Designing a minibinder against urease subunit gamma

The target is the gamma subunit of urease, the enzyme that hydrolyzes urea, from Blochmanniella floridana.

Target sequence: MKLLPREIDKLLLFTAALLAERRKKRGLKLNYPEAIALISFVVLEGARDGKNVAELMEIGRNVLSKDDVIPGVSEMISNVQIEATFLDGTKLVTIHDPII

The site is a leucine-rich helical surface with charged edges, plus the neighboring N-terminal tail. The binder is a three-helix protein of 70 residues.

Starting binder: DEEEEKALEIIGALTLEIFKEMKADGASKEDLKKFKKKVIKLMSRYVDNDPFIEYIEEMMEEQIDKVIAQ

Here is the predicted structure of the unmutated complex.
């Protein structure tokens, strides 16, 4: 039985985000893919929790600070775009400059 | 297929690393099983492929046993 490409991407994202969350809590600095995964995961789960796009844009910018990531990672990430399912439909959420 | 096999390898490596880190932090076997259930629940929210999900859960059960035995 085949997985859809989007399903593969989400499985990889969620697993990476869970590891990234644990590493951040231990005080480790996150690399580029870990930072992307964690921000994306928080946004996706927030949408399923009933938060709207405006709330998620704010939440997404508060997931990680520069101190949470390896030097240079914040500058590598100008935005994170996540297609999320809300109660009223599927929408694109764009988090601009998510790591301040 | 090749993408699925690659995904399984990556997922398996990540889950094993998490279990090793949890064990090093003092997590019990019960704590590792709770995390496994969280992962399976998350995957089930976004993937409609019961045989694949069952395979992942069995793999994680084996990883837990391996990590606890060390």
């Amino acid at each position: 039985m085949k997985l859809l490409p989007r399903e593969i991407d989400k499985l990889l994202l969620f697993t990476a985000a869970l590891l990234a969350e644990r590493r951040k809590k231990r005080g480790l600095k996150l690399n580029y893919p870990e930072a992307i995964a964690l921000i994306s995961f928080v946004v996706l789960e927030g949408a399923r929790d009933g938060k709207n796009v405006a709330e998620l844009m704010e939440i997404g910018r508060n997931v990680l600070s520069k101190d949470d990531v390896i030097p240079g990672v914040s500058e590598m990430i100008s935005n994170v775009q996540i297609e999320a399912t809300f109660l009223d439909g599927t929408k694109l959420v764009t988090i601009h400059d998510p790591i301040i | 297929d090749e993408e699925e096999e690659k995904a399984l390898e990556i997922i398996g490596a990540l889950t094993l690393e998490i279990f090793k880190e949890m064990k090093a932090d003092g997590a019990s076997k019960e704590d590792l099983k709770k995390f496994k259930k969280k992962v399976i629940k998350l995957m089930s929210r976004y993937v409609d492929n019961d045989p694949f999900i069952e395979y992942i859960e069995e793999m994680m059960e084996e990883q837990i046993d391996k990590v606890i035995a060390q």

Binder helix 1 runs along target L11, L12, T15, L18 and L19 toward an arginine cluster, target R22, R23 and R26. Helix 2 faces target K10, F14, F41, E45 and R48. All structures and all shifts in binding described here come from computation, with no measurement to confirm them. Each design is built on the current lead, initially the starting binder. Residues belong to the binder unless marked as the target's.

1. E21L replaces a helix 1 glutamate that forms salt bridges with target R23 and R26. Predicted binding is stronger, and this becomes the current lead. The leucine rests against target R22 and R26, while D25 loses its bridge to target R22. Arginine has a hydrocarbon stem beneath its charge, which leucine's shape probably suits.

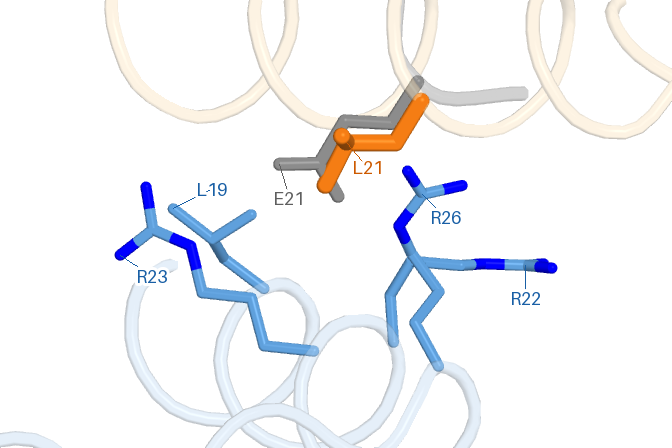
E21L beside target R22, R23 and R26, with the old side chain gray, the new one orange and target residues blue. Dashes in these pictures mark polar contacts in a single prediction; a bond that most other predictions lack is treated as absent in the text.

2. E17K, E30A and R45K alter three charged residues. E17 touches target L19 and pairs with target R23, E30 has no lasting contact, and R45 bridges to target E45 and D49. The set is predicted to impair binding and is dropped. The bridges to target R23 and D49 disappear, and K17 brings positive charge toward the arginine cluster. Either change could contribute.

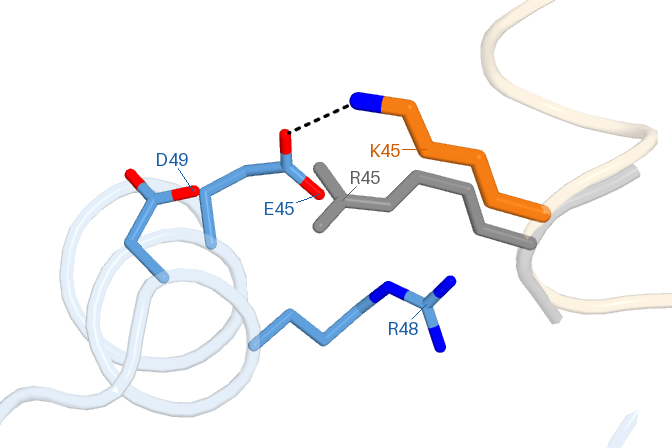
R45K with target E45, R48 and D49.

3. L21E, L42Y, Y46W and F52W span all three helices. L21 contacts target R22 and R26, L42 target F14, Y46 target E45 and R48, and F52 target M1, L3 and L11. Predicted binding is far weaker. No reliable complex emerges, so crowding by three larger side chains, on top of undoing E21L, is only a possible explanation.

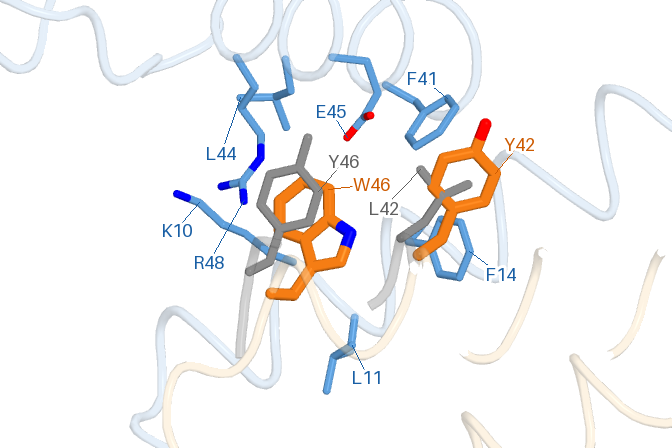
Y46W and L42Y with target F14, F41, E45 and R48.

4. E2Y changes a residue at the start of helix 1 with no stable target contact. Predicted binding is essentially unchanged, and the mutation is not kept. The tyrosine finds no partner either, presumably because it lies too far away.

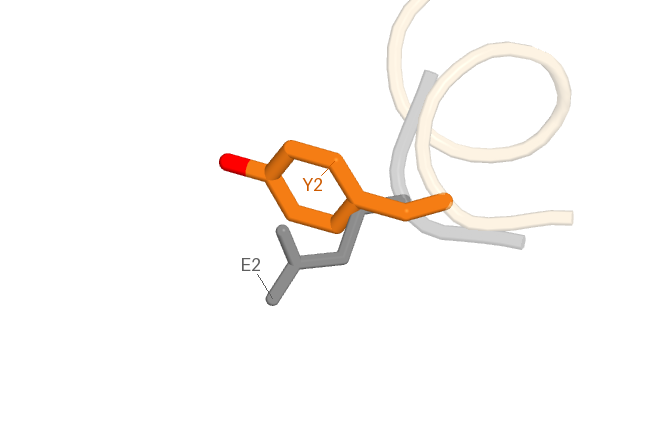
E2Y, with no target residue near enough to draw.

5. M22L, L42V and R45K come together. M22 grazes target R22, L42 lies against target F14, and R45 pairs with target E45 and D49. The predicted effect is neutral, so the current lead stays. L22 sits more firmly on target R22 and V42 still reaches target F14, but K45 makes neither salt bridge. Those bridges may be worth little, or gains elsewhere may offset them.

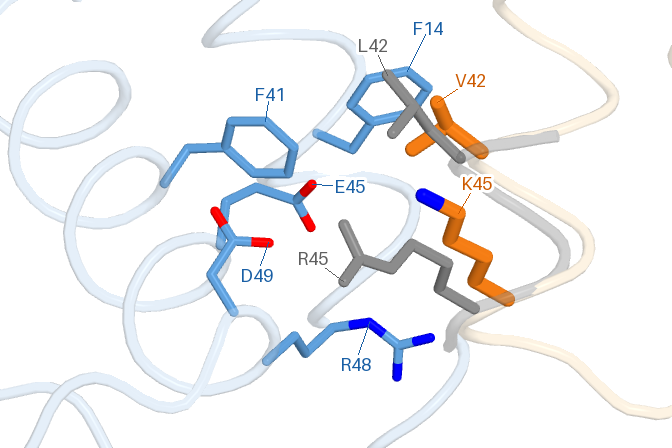
R45K and L42V with target F14, E45, R48 and D49.

6. M22L alone replaces the helix 1 methionine that brushes target R22. Binding is expected to stay about the same, and methionine is retained. Leucine makes fuller contact and D25 regains its bridge to target R22, which suggests that extra contacts at this edge need not add strength.

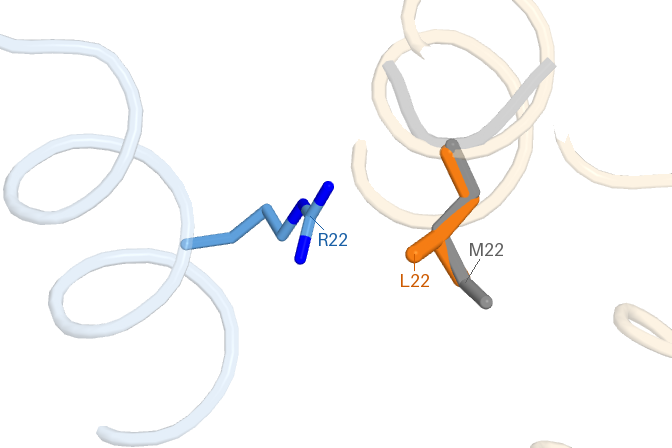
M22L next to target R22.

7. E4A, L8W, I11E and V47R alter helix 1 and the loop after helix 2. E4 hydrogen-bonds to the backbone of target K2 and L3, L8 skims target M1, I11 covers target L11 and L12, and V47 meets target E7 and L11. This is expected to be a much weaker binder. Its placement is uncertain, but putting two charges against target leucines is a plausible cause, since burying an unpaired charge is costly.

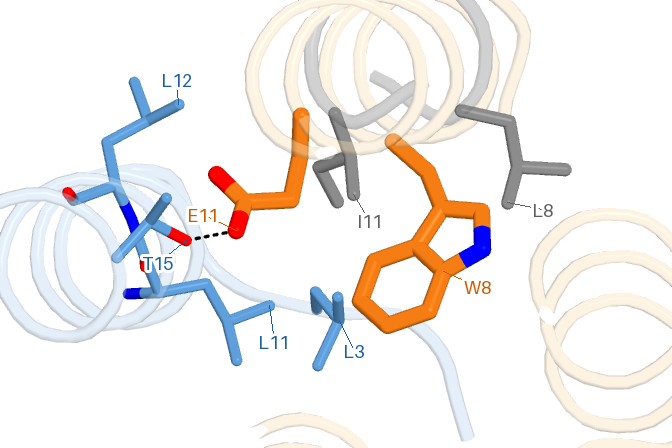
I11E and L8W with target L3, L11, L12 and T15, the old binder overlaid on the new pose.

8. L14F, L42V and Y46W resize three interface residues. L14 touches target T15 and A16, L42 touches target F14, and Y46 contacts target E45 and R48. The predicted effect is negative. F14 additionally reaches target L19 and W46 target K10 and L44, yet I11 loses target L12 and V47 loses target E7. The larger rings may disturb the fit of their neighbors.

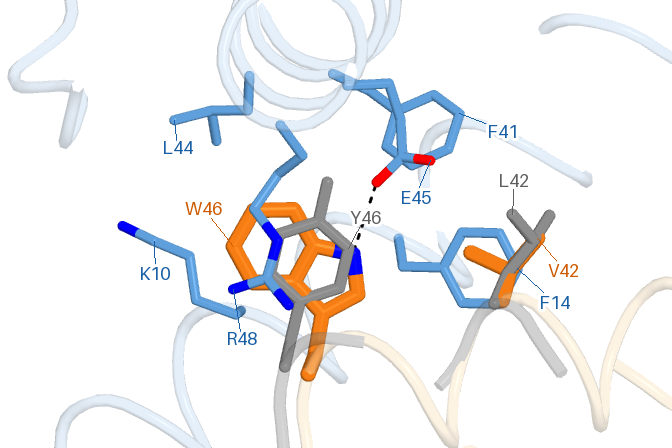
Y46W and L42V with target K10, F14, F41, L44 and E45.

9. V39M, R45W and Y46E all lie in helix 2. V39 only just reaches target L18, R45 bridges to target E45 and D49 but sits near the like-charged target R48, and Y46 hydrogen-bonds to target E45. The combination is predicted to improve binding and becomes the current lead. M39 settles on target L18, W45 grazes target R48, and E46 pairs with that arginine while touching target K10 and F14. Trading repulsion for attraction may help, as may the added packing, but no mutation is isolated.

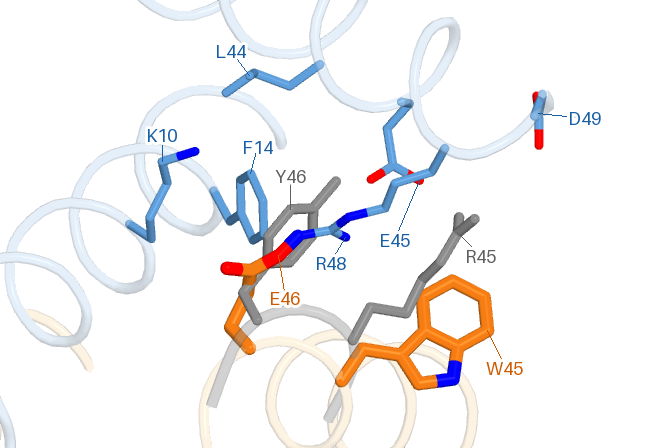
Y46E and R45W with target K10, F14, E45 and R48.

10. I10V shortens a helix 1 side chain resting on target L12. Predicted binding hardly moves, and isoleucine stays. Valine keeps the same contact, so the extra carbon seems dispensable.

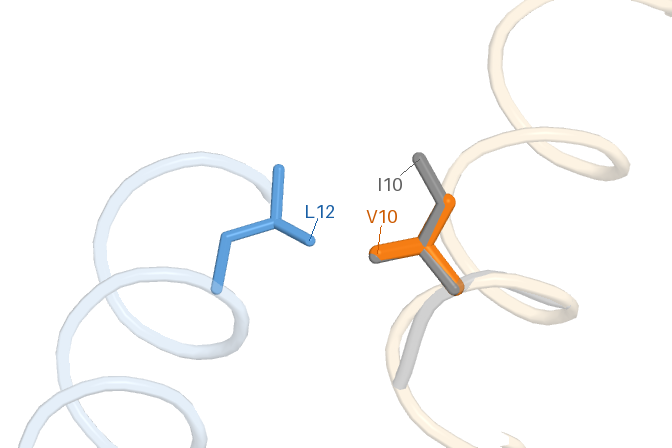
I10V beside target L12.

11. E4I, K38D and W45K are combined. E4 hydrogen-bonds to the backbone of target L3, K38 has no regular partner, and W45 lightly touches target R48. Predicted binding is weaker, and the set is discarded. D38 and K45 engage the target no more than their predecessors, while I4 loses the hydrogen bond. That loss is the likeliest cause, since a hydrocarbon side chain cannot accept such a bond.

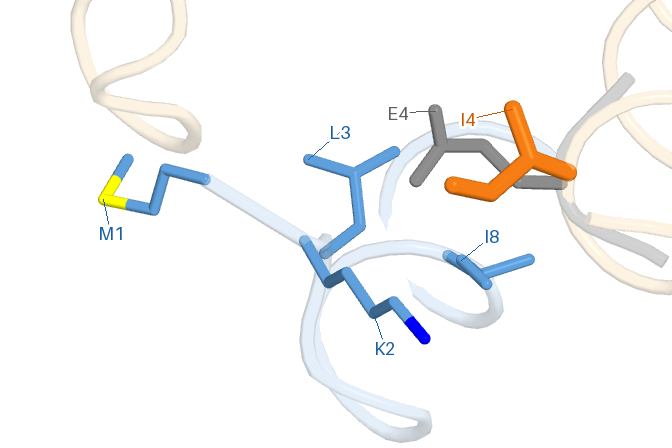
E4I with target M1, K2, L3 and I8.

12. L14F alone enlarges the helix 1 residue over target T15. The predicted effect is negligible, so leucine remains. The ring adds target A16 and L19, but F35 and M39 both lose target L18, apparently exchanging one patch of packing for another.

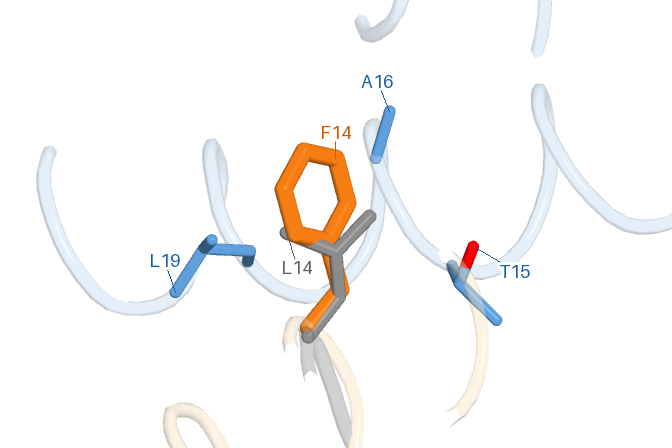
L14F with target T15, A16 and L19.

13. L21I swaps the leucine on target R22 and R26 for its isomer. It is predicted to impair binding severely. I21 keeps only target R26, D25 loses its bridge to target R22, and L42 leaves target F14. Branching next to the backbone may fit this helical position poorly, although the contacts do not explain so large an effect.

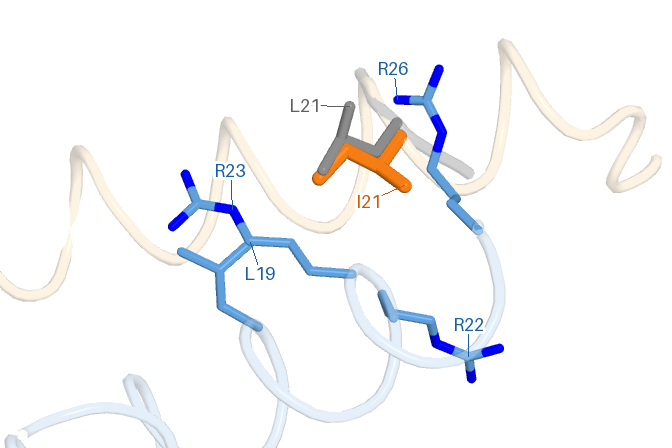
L21I with target L19, R22, R23 and R26.

14. E4V, I11Q, V47L and N49E involve helix 1 and the loop. E4 holds the backbone of target L3, I11 sits on target L11 and L12, V47 touches target E7 and L11, and N49 brushes target M1 and K2. The predicted effect is strongly negative, with no trustworthy binding geometry. As in design 7, E4 is removed and position 11 turns polar, making both suspects.

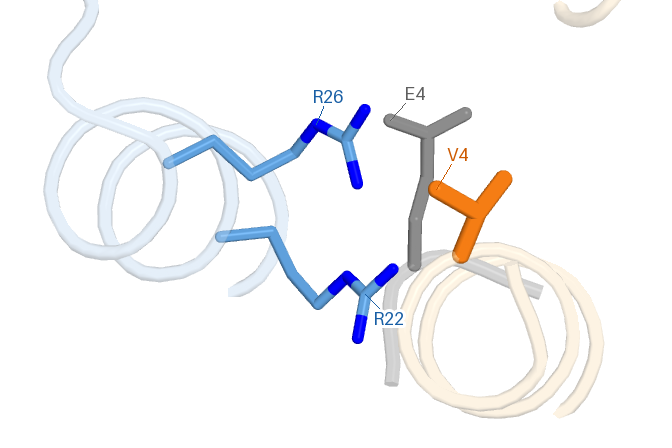
E4V with target R22 and R26, the old binder overlaid on the new pose.

15. K38D, M39T, M43Y and W45K rework helix 2. K38 makes no steady contact, M39 touches target L18, M43 touches target L11, and W45 skims target R48. This is expected to be a stronger binder, and all four mutations enter the current lead. Y43 keeps target L11 and adds a hydrogen bond to target T15, while the other three make little or no contact. Tyrosine plausibly helps by matching a hydroxyl amid nonpolar surface, though it is not tested alone.

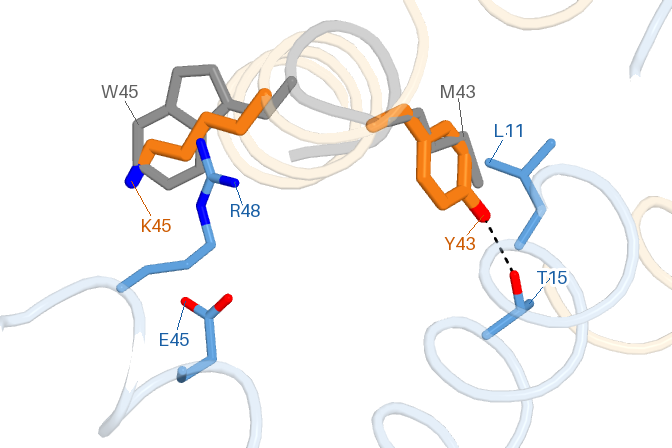
M43Y and W45K with target L11, T15, E45 and R48.

16. K45R restores the original arginine where lysine grazes target R48. Predicted binding is about level, so lysine stays. R45 bridges to target E45 but sits close to target R48, which loses its bridge with E46. The electrostatic gain and losses probably cancel.

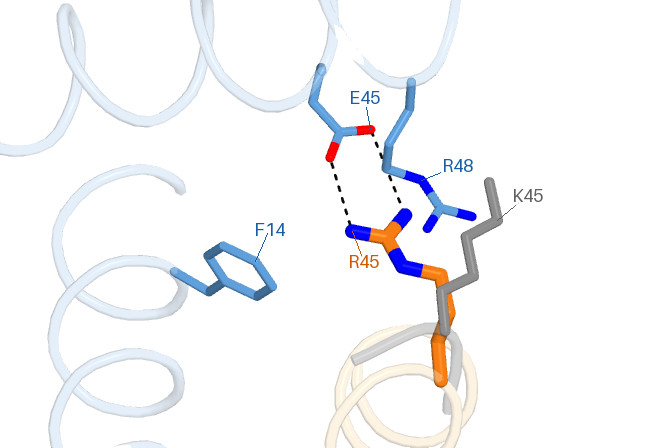
K45R with target F14, E45 and R48.

17. A13K, L42V and K45R span helices 1 and 2. A13 has no stable contact, L42 touches target F14 and F41, and K45 brushes target R48. Predicted binding is weaker. K13 finds no partner, V42 loses target F41, and R45 approaches target R48 without a compensating salt bridge. Reduced packing and repulsion may both contribute.

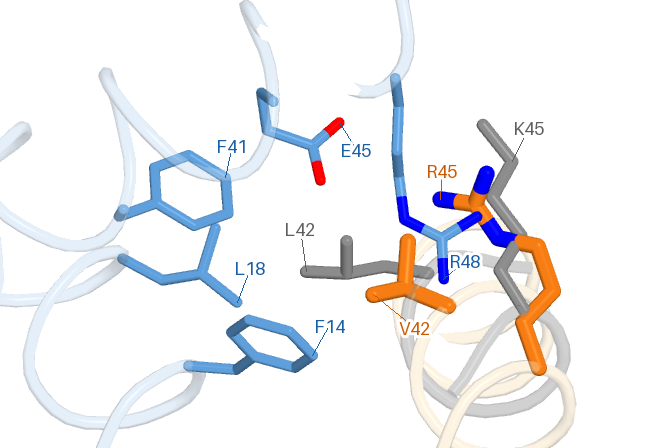
L42V and K45R with target F14, F41, E45 and R48.

18. E46W replaces the helix 2 glutamate that now bridges target K10 and R48. The mutation is predicted to impair binding. Tryptophan spreads over target K10, F14, L44 and R48 but forms no salt bridge, and several helix 1 contacts are lost. Charge pairing seems to suit this spot better than bulk.

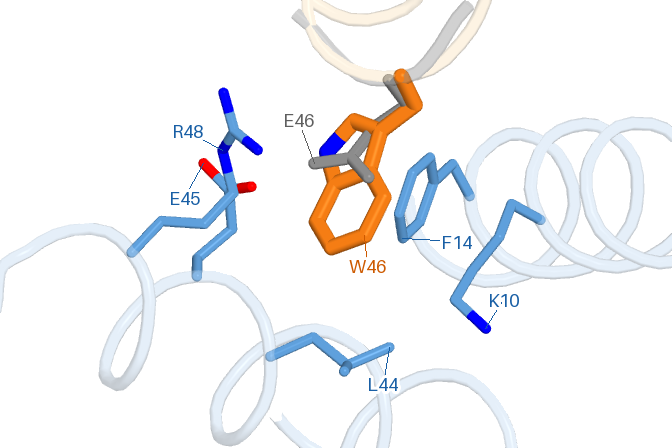
E46W with target K10, F14, L44 and R48.

19. E4W, A24E, E46Q and N49E ring the interface. E4 and N49 hydrogen-bond to the backbone of the target's tail, A24 grazes target R26, and E46 pairs with target K10 and R48. Predicted binding is much weaker. The binder cannot be placed reliably, but removing several polar anchors at once may be responsible.

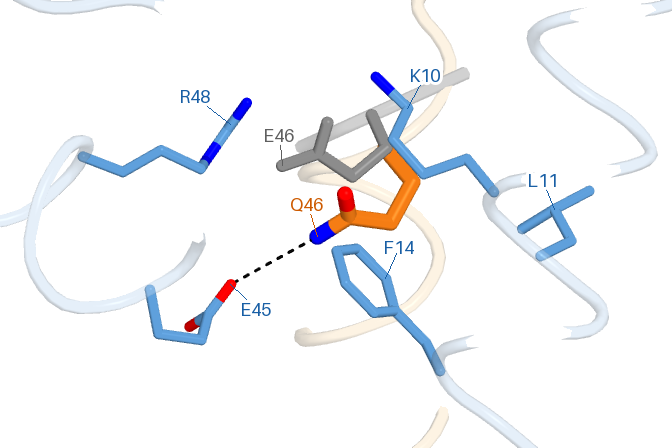
E46Q with target K10, F14, E45 and R48.

The best design overall is design 15, which differs from the start by E21L, K38D, M39's replacement of V39 followed by M39T, M43Y, R45K and Y46E. Its predicted binding is far stronger than the starting binder's, and its interface is modelled with moderate confidence.

Final binder: DEEEEKALEIIGALTLEIFKLMKADGASKEDLKKFKKDTIKLYSKEVDNDPFIEYIEEMMEEQIDKVIAQ

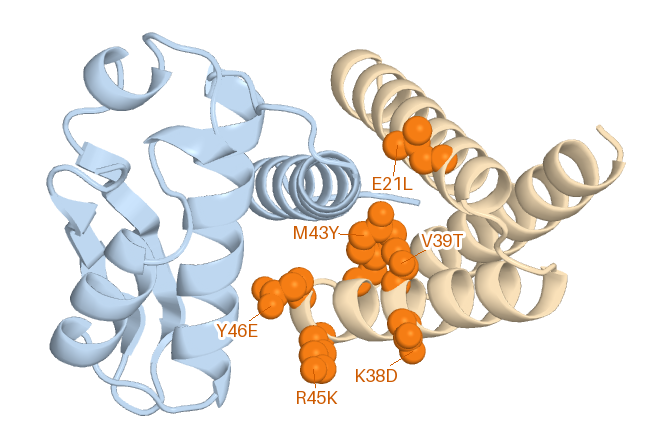
The final complex, with the target pale blue, the binder pale orange and side chains that differ from the start as orange spheres.

The predictions favor a nonpolar stripe of I10, I11, L14 and I18 along the target's leucines, supported by L42, V47 and F52. Valine at 10 and phenylalanine at 14 are each tolerated, whereas position 21 prefers leucine over both glutamate and isoleucine. Around this core they favor well-placed polar groups: E46 between target K10 and R48 and, on evidence from combined mutations only, E4 on the backbone of the target's tail and Y43 beside target T15.

The predictions argue against tryptophan at 46 and against combinations that remove E4, make position 11 polar or enlarge several interface residues together. Extra contacts alone are a poor guide to predicted binding here, because a gain in one place often comes with a loss in another.